Side chains and backbone at a nanobody interface with a decarboxylase

An exposed phenylalanine, the first of an adjacent pair on a helix, marked the site on the target, 2-oxo-4-hydroxy-4-carboxy-5-ureidoimidazoline decarboxylase from Heyndrickxia. Every structure and outcome here came from prediction, and nothing was measured.

Target sequence: MMLTIHELNQATQDEFVEQLGGIFEHSPWIPKKAAFFRPFSSLDELHRTMVQIVENSGEDLKLALIREHPNLGERIAMSEDSVSEQKGAGLCDLTRDEYEKFKTANAQYMEKFGFPFILAVRGKNKGQIYGAMLARLDNSREEEIETALQQIYQIAYFRLEELFRTSIENERMEDHEFRSAE

Starting nanobody (VHH) sequence: EVQLLESGGGEVQPGGSLRLSCAASGFTLSDSDMSWYRQAPGKQREWVSVIFDDGGTMYAESVKGRFTISRDNAKNTLYLQMSSLRAEDTAVYYCVRIERDGSGPGDNFPQYWGQGTLVTVKP

Backbone model:
């Protein structure tokens, strides 16, 4: 059975923090503060509140949050076998030259910024991921902190969606696959 | 015994400023999350601002940039500095202590409320 917003609104503070513990990596201070703003009317409201909590925090907490997240470039570069294996967001088919490009870009990123490269990869292919790494290397440190946080917020939204599935009656007249996008 | 005593309300012209105070007794203010709420005539209470026990602050969108929550731990006193006041800010303002060990269901933190102080913004 999937978690509902109503159940979160009714939970104890400890249960609320535990249930949301996977939304932001190792950052229980975020759901702990979010519990104050209950009741939430929707997943979107919960997400916005958690984002505002991070946005209103000091740079030290923001950097700590960024550093808790896995480095996507390292995970890509550590794949042993880029041929025929199907892993993750279609990154299993990297040629050796492509692996070396990712590895080089990731090393440059780490040298420049000193924190992990973070990208929400749902719906992206390897070319888009590599292009994002290169484009983000041109950012200032301040711009890249904000960009990394925006990616964390998107990852958090995807994780909340997974927790908060809404059952939608297939309905009424038609089919329906279309209407629930809202 | 927990007590919260608000003061500093009064009449002010639009664009004016007021500072509300909330003297706390019966607990150490800095060990709690503390909040301001307000209730306009004929309306439900609404949240205004919070200061968490770690010093972090948040504000309702309607007051962001105009109001500042703060505390003086030596005086065990919570403040709300209000500026650029508008007619819509007319309300009774309440100081609220949020219970840290709220284990109840729902919107769940037991809360201790002051009696309120009236702020009236008039032309």
């Amino acid at each position: 059975m999937m978690l509902t917003i109503h159940e979160l609104n009714q939970a104890t503070q400890d249960e609320f923090v535990e249930q949301l513990g996977g939304i932001f990596e190792h950052s229980p201070w975020i759901p702990k503060k979010a519990a104050f703003f209950r009741p939430f009317s929707s997943l979107d409201e919960l997400h916005r509140t958690m984002v505002q909590i991070v946005e209103n925090s000091g740079e030290d907490l923001k950097l700590a949050l960024i550093r808790e997240h896995p480095n996507l470039g390292e995970r890509i570069a550590m794949s042993e076998d880029s041929v025929s294996e199907q892993k993750g967001a279609g990154l299993c088919d990297l040629t050796r030259d492509e692996y070396e490009k990712f590895k080089t870009a990731n090393a440059q990123y780490m040298e420049k910024f000193g924190f992990p490269f973070i990208l929400a990869v749902r719906g992206k292919n390897k070319g888009q991921i590599y292009g994002a790494m290169l484009a983000r290397l041109d950012n200032s440190r301040e711009e890249e902190i904000e960009t990394a946080l925006q990616q964390i917020y998107q990852i958090a939204y995807f994780r909340l969606e997974e927790l908060f599935r809404t059952s939608i009656e297939n309905e009424r007249m038609e089919d329906h696959e279309f209407r629930s996008a809202e | 015994e927990v007590q919260l005593l608000e003061s500093g309300g009064g009449e002010v012209q639009p664009g004016g400023s007021l500072r509300l105070s909330c003297a706390a007794s019966g607990f150490t203010l800095s060990d709690s999350d503390m909040s301001w709420y307000r209730q306009a005539p004929g309306k439900q209470r609404e949240w205004v601002s919070v200061i968490f026990d770690d010093g972090g602050t948040m504000y309702a969108e309607s007051v962001k940039g105009r109001f500042t929550i703060s505390r003086d731990n030596a005086k065990n006193t919570l403040y709300l500095q209000m500026s650029s006041l508008r007619a819509e800010d007319t309300a009774v303002y309440y100081c609220v202590r949020i219970e840290r060990d709220g284990s109840g269901p729902g919107d769940n933190f037991p809360q201790y409320w002051g009696q309120g102080t009236l702020v009236t913004v008039k032309p």

Numbering runs sequentially along each chain, without an antibody scheme. That phenylalanine, target Phe36, initially lay against the binder's framework Trp47, CDR2 Val50 and Phe52, and CDR3 Ile98. Binder Trp47, Phe52 and Met58 covered target Phe37, and binder Asp54 formed a salt bridge with target Lys33. All mutations were in the binder, and each mutant was compared with its parent, the best design up to that point.

1. The CDR3 mutant p.Gly104Leu ranked higher than the start and became the parent. Gly104 had only grazed target Gln10, Ala11 and Thr12, whereas Leu104 formed a backbone-to-backbone hydrogen bond with target Gln13. Binder Gly102 paired likewise with target Gln13 and Asp14, and binder Arg100 bonded to the backbone of target Lys32. Replacing a flexible glycine may have steadied the loop in a shape suited to this pairing.

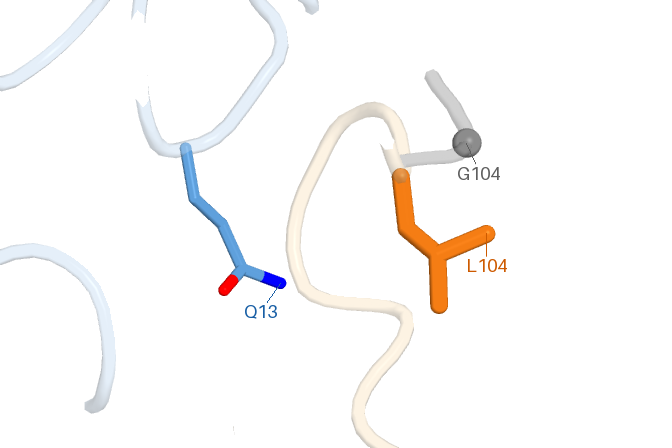
Close-up of p.Gly104Leu with target Gln13, showing the old residue in gray, the new side chain in orange and the target in blue. These views use one predicted model apiece and draw its polar contacts as dashes; the description keeps to bonds found in a majority of the models.

2. Combining CDR2 and CDR3 mutations, p.Phe52Met/p.Arg100Tyr ranked lower and was dropped. Met52 still touched target Lys33 and Phe37, while Tyr100 traded arginine's bond to the target Lys32 backbone for bonds to Gln13 and Asp14. Although the loop gained further hydrogen bonds, binder Val50, Met58 and Asp107 lost their packing against target Phe36, Ile53 and Arg38, respectively. Looser hydrophobic packing was a plausible cause, but this mutant could not separate the mutations.

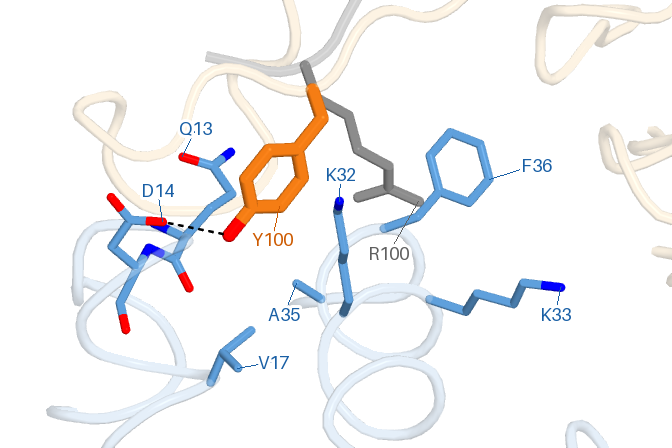
The p.Arg100Tyr mutation among target residues including Gln13, Asp14, Lys32 and Phe36.

3. With p.Ser103Lys in CDR3, the rank hardly moved and the parent stayed. Both side chains merely skimmed target Thr12 and Asp14, so the lysine gained no salt bridge. Binder Arg100 added a hydrogen bond to target Gln13, while packing was lost between binder Asp107 and target Arg38, and between binder Phe109 and target Ala35 and Phe36.

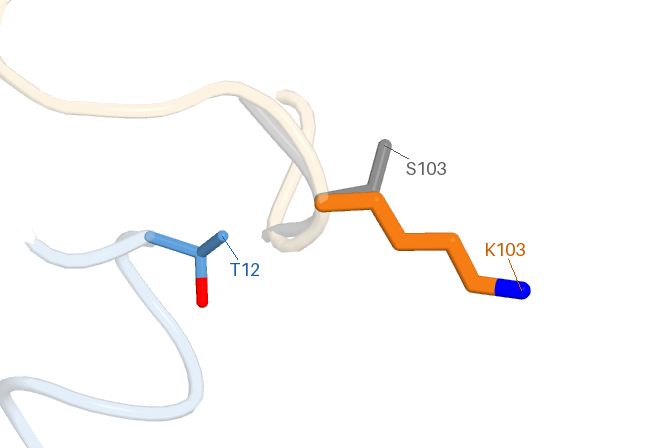
The p.Ser103Lys mutation beside target Thr12.

4. The CDR3 mutant p.Gly102His/p.Gly106Tyr ranked far lower and was discarded. His102 touched target Gln13 and Asp14 and bonded to the latter, but lacked glycine's backbone pairing. Tyr106 leaned on target Gln10, giving up backbone bonds to Ala11 and Arg38. Binder Leu104 also lost its pairing, and binder Phe109 left target Ala35 and Phe36. One or both rings probably kept the loop from lying close to the target.

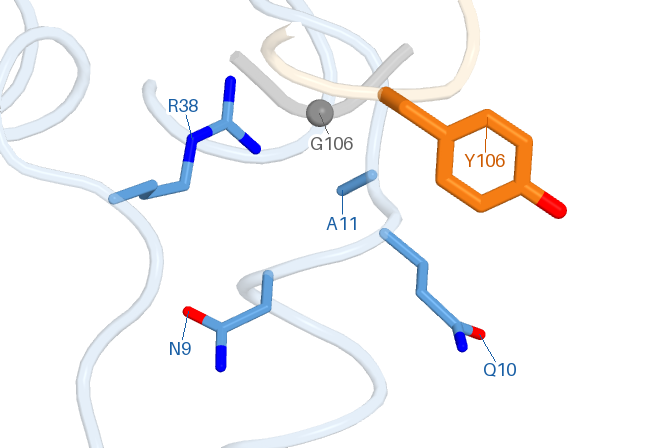
The p.Gly106Tyr mutation with target Asn9, Gln10, Ala11 and Arg38.

5. Removing a CDR3 side chain through p.Asp107Gly left the rank about level, and the parent was retained. Asp107 had rested against target Arg38, whereas glycine only brushed that residue and target Asn9. Despite the opposite charges, the original contact was not a salt bridge, and it apparently contributed little.

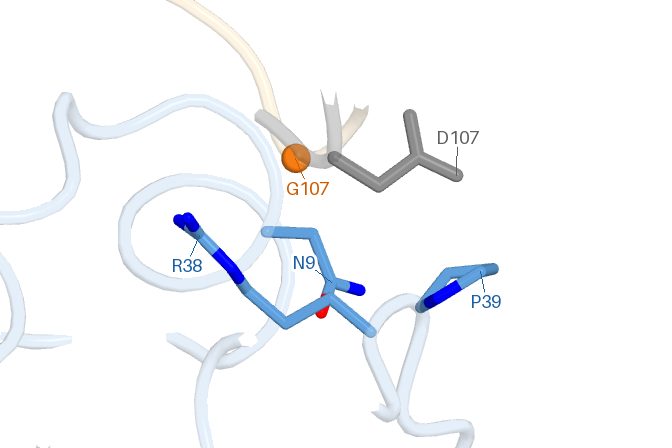
The p.Asp107Gly mutation near target Asn9, Arg38 and Pro39.

6. A far lower rank followed p.Ser35Val/p.Asp107Leu, in CDR1 and CDR3, and neither mutation was kept. Binder Ser35 had lightly touched target Phe36 and binder Asp107 had met target Arg38, but neither replacement held a steady contact. The pose shifted: binder Val50 reached target Phe37, while binder Trp47 left target Phe36 and CDR3 lost contacts with target Lys32 and Ala35. The added hydrophobic groups found no partner, though which caused the shift remained unclear.

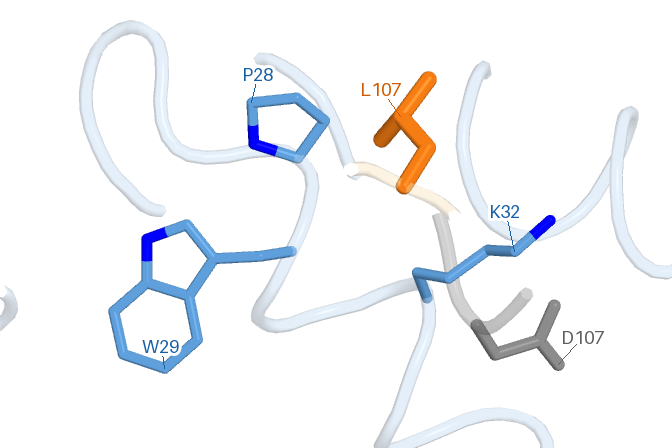
The p.Asp107Leu mutation with target Pro28, Trp29 and Lys32, the parent overlaid on the mutant's pose.

7. In CDR2, p.Gly56Ile ranked higher and was carried forward. Where glycine had scarcely reached target Lys33, isoleucine nestled against target Trp29, Lys33, Asn56 and Ser57. Binder Phe52 also gained contact with target Phe36. The branched hydrocarbon probably filled unused space beside the tryptophan ring and the nonpolar stem of the lysine.

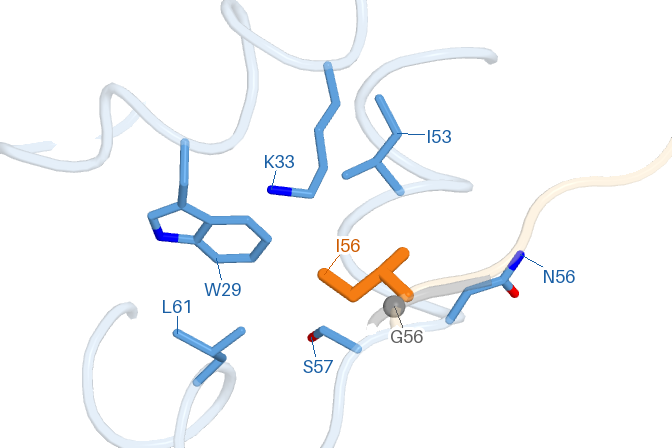
The p.Gly56Ile mutation among target residues including Trp29, Lys33, Asn56 and Ser57.

8. The CDR1 pair p.Ser32Tyr/p.Asp33Trp ranked higher, giving a new parent. Neither original residue had a steady target contact, nor did Tyr32, but Trp33 lay against target Lys32, Lys33 and Phe36. Binder Arg100 exchanged its bond to the target Lys32 backbone for a salt bridge with target Asp14, the binder Asp101 backbone bonded to target Gln13, and binder Phe52 left target Phe36. A broad indole suits lysine stems and aromatic rings, making Trp33 the likelier contributor, although it was never tested alone.

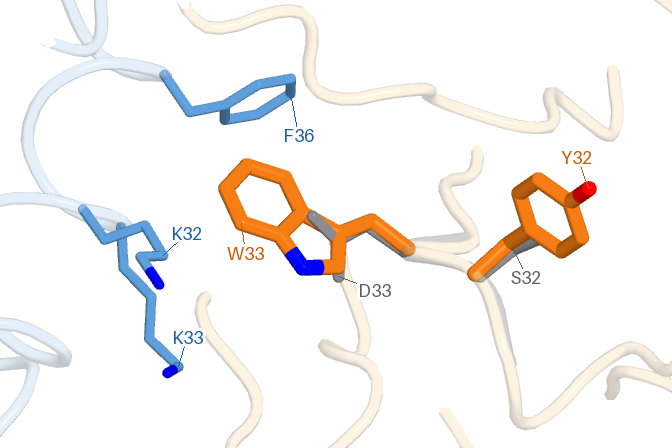
The p.Ser32Tyr/p.Asp33Trp mutations with target Lys32, Lys33 and Phe36.

9. The CDR2 mutant p.Thr57Glu ranked alongside the parent and did not replace it. Both residues hydrogen-bonded to target Asn56 through their backbone, which probably explained why a longer, charged side chain made little difference.

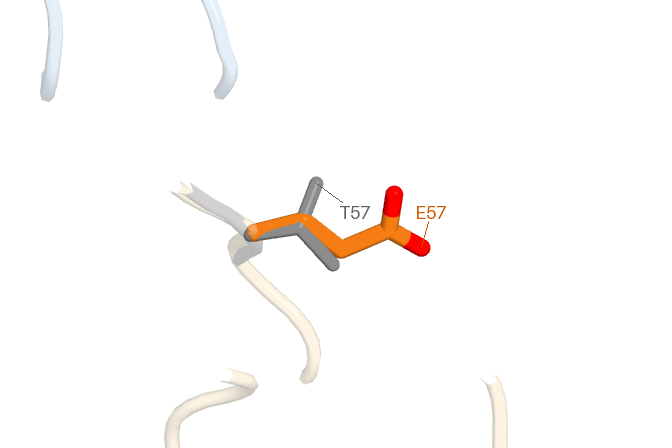
The p.Thr57Glu mutation, with no target residue near enough to draw.

10. On its own, p.Arg100Tyr ranked about the same, so arginine stayed. Tyrosine preserved the packing against target Gln13 and Lys32 and replaced the Asp14 salt bridge with hydrogen bonds to target Gln13 and Asp14. Binder Trp33 lost contact with target Lys33. This even exchange pointed toward p.Phe52Met as the liability in mutant 2, though the parents differed.

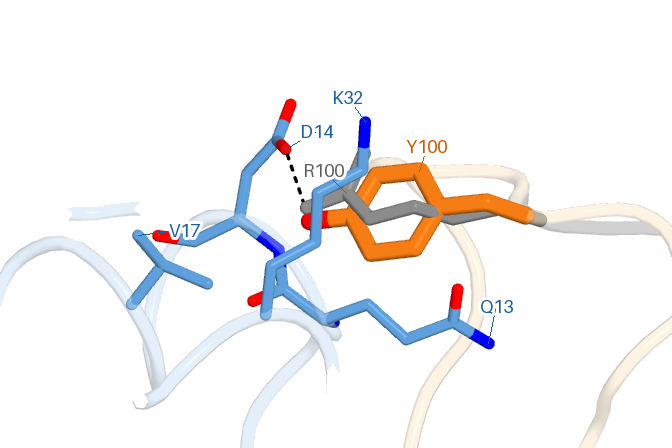
The p.Arg100Tyr mutation with target Gln13, Asp14, Val17 and Lys32.

11. Spanning CDR2 and CDR3, p.Asp54Leu/p.Asp101Phe ranked far lower and was set aside. The salt bridge from binder Asp54 to target Lys33 disappeared, as did the backbone bond from binder Asp101 to target Gln13. The nanobody took a different pose, in which Leu54 had no stable partner and Phe101 grazed target Asp138, outside the original site. This result alone could implicate either mutation.

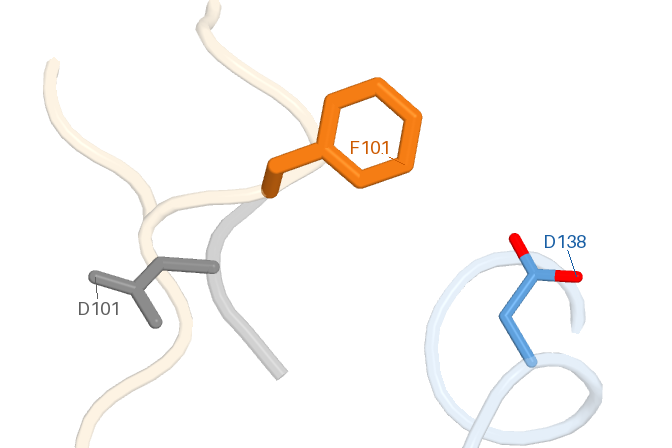
The p.Asp101Phe mutation near target Asp138, the parent overlaid on the mutant's pose.

12. The single mutant p.Asp54Leu ranked far lower, leaving the parent in place. Leucine resembles aspartate in shape but has no charge to pair with target Lys33, and it only skimmed target Asn56 in an altered pose. This mutation was thus sufficient for a large drop, suggesting that the salt bridge helped to orient the nanobody.

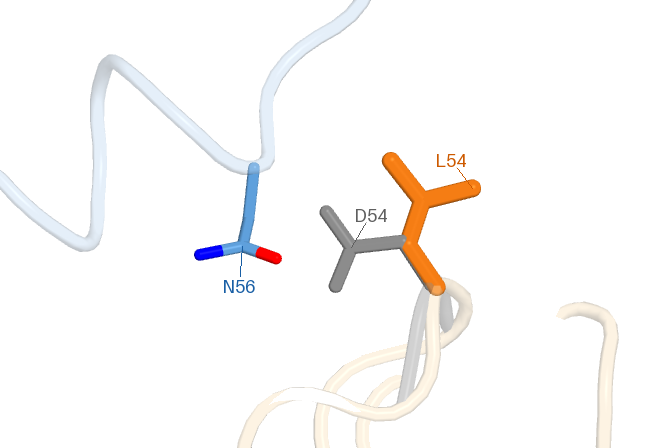
The p.Asp54Leu mutation near target Asn56, the parent overlaid on the mutant's pose.

13. With p.Phe52Asp in CDR2, the design ranked far lower and was not kept. Phe52 had sat against target Lys33 and Phe37, but the mutant could not be placed reliably, so its contacts were unknown. Presumably a small carboxylate, costly to strip of water, could not replace a ring on this nonpolar surface, even with a lysine nearby.

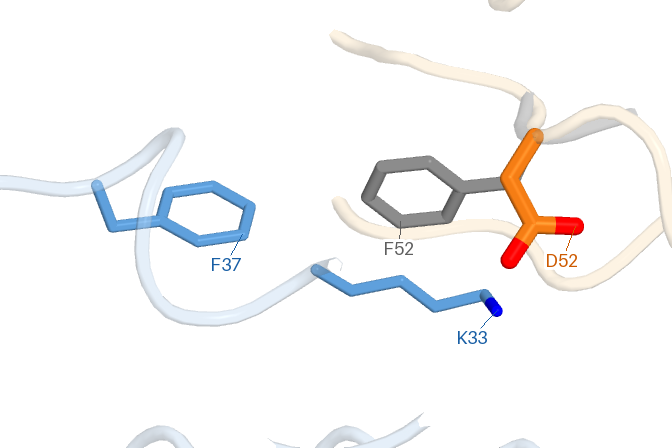
The p.Phe52Asp mutation with target Lys33 and Phe37, the mutant overlaid on the parent's pose.

14. The rank was essentially unchanged by p.Gly102Pro in CDR3, and glycine remained. Proline preserved the backbone pairing with target Gln13 and Asp14 and added packing against Asp14. The bond to target Thr12 went, as did binder Arg100's packing against target Gln13. Glycine was therefore not essential here, although this did not settle which mutation had harmed mutant 4.

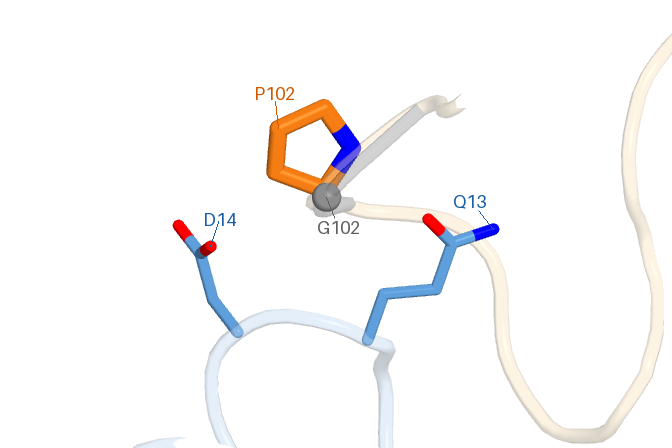
The p.Gly102Pro mutation beside target Gln13 and Asp14.

15. The CDR3 mutant p.Ser103Asp ranked level with the parent, which was retained. Serine had made only glancing contact, whereas aspartate brought a like charge near target Asp14. Binder Arg100 also approached the similarly charged target Lys32. Since lysine had been tolerated too, position 103 was probably exposed enough for water to screen either charge.

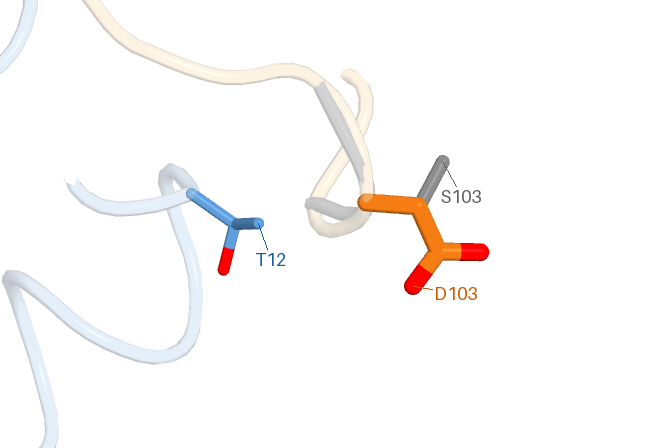
The p.Ser103Asp mutation beside target Thr12.

16. No real change in rank came from p.Thr57Gln in CDR2, so threonine stayed. The backbone bond to target Asn56 persisted, although binder Trp33 lost its packing against target Lys32. As with glutamate, the identity of this side chain seemed to matter little.

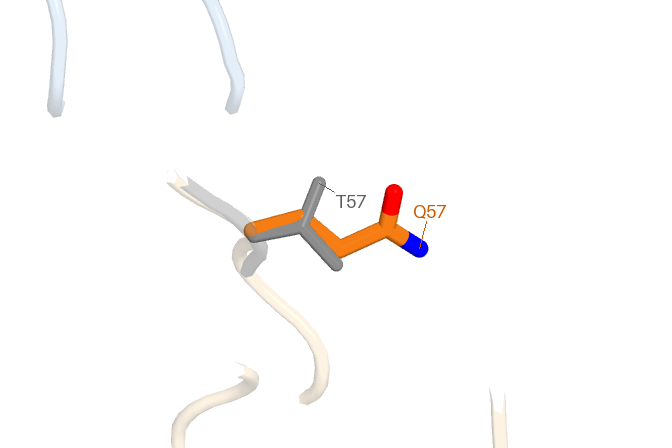
The p.Thr57Gln mutation, with no target residue within drawing range.

17. In CDR3, p.Leu104Ser ranked on a par with the parent and was not adopted. Serine maintained the backbone pairing with target Gln13, although binder Arg100 and Asn108 lost contacts with that residue. The gain in mutant 1 therefore probably reflected the replacement of glycine more than leucine's hydrophobic bulk.

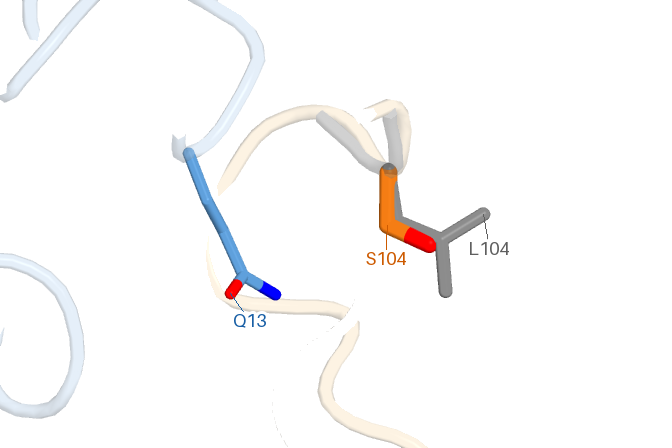
The p.Leu104Ser mutation beside target Gln13.

The best design overall was mutant 8, which carried p.Ser32Tyr/p.Asp33Trp/p.Gly56Ile/p.Gly104Leu. It ranked far higher than the start, and its interface was predicted with confidence.

Final sequence: EVQLLESGGGEVQPGGSLRLSCAASGFTLSDYWMSWYRQAPGKQREWVSVIFDDGITMYAESVKGRFTISRDNAKNTLYLQMSSLRAEDTAVYYCVRIERDGSLPGDNFPQYWGQGTLVTVKP

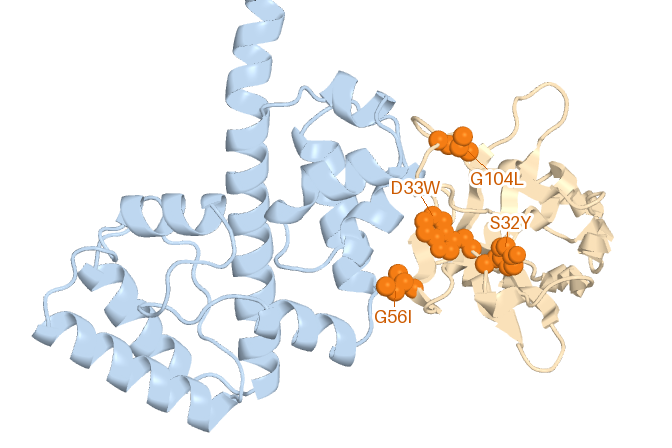
The whole final complex, with the target in pale blue, the binder in pale orange and the side chains that differ from the start as orange spheres.

Against this target, the predictions favored an aromatic and aliphatic cover over target Phe36 and Phe37, supplied by binder Trp33, Trp47, Val50, Phe52, Met58, Ile98 and Phe109. Around target Lys33, they favored a ring at binder position 52, aspartate at 54 for the salt bridge, and isoleucine at 56 to extend the packing to target Trp29.

They also favored a CDR3 whose backbone could pair with the target from Ala11 to Asp14, through binder positions 102, 104 and 106. Leucine or serine served at 104, glycine or proline at 102, and arginine or tyrosine at 100, while positions 57 and 103 accepted every polar replacement tried. The changes to avoid for predicted binding were a hydrophobic replacement of binder Asp54 and an acid, or possibly any loss of the ring, at 52. Bulky rings at 102 and 106, and hydrophobic residues at 35 and 107, were also disfavored, though those mutations were tested only in pairs.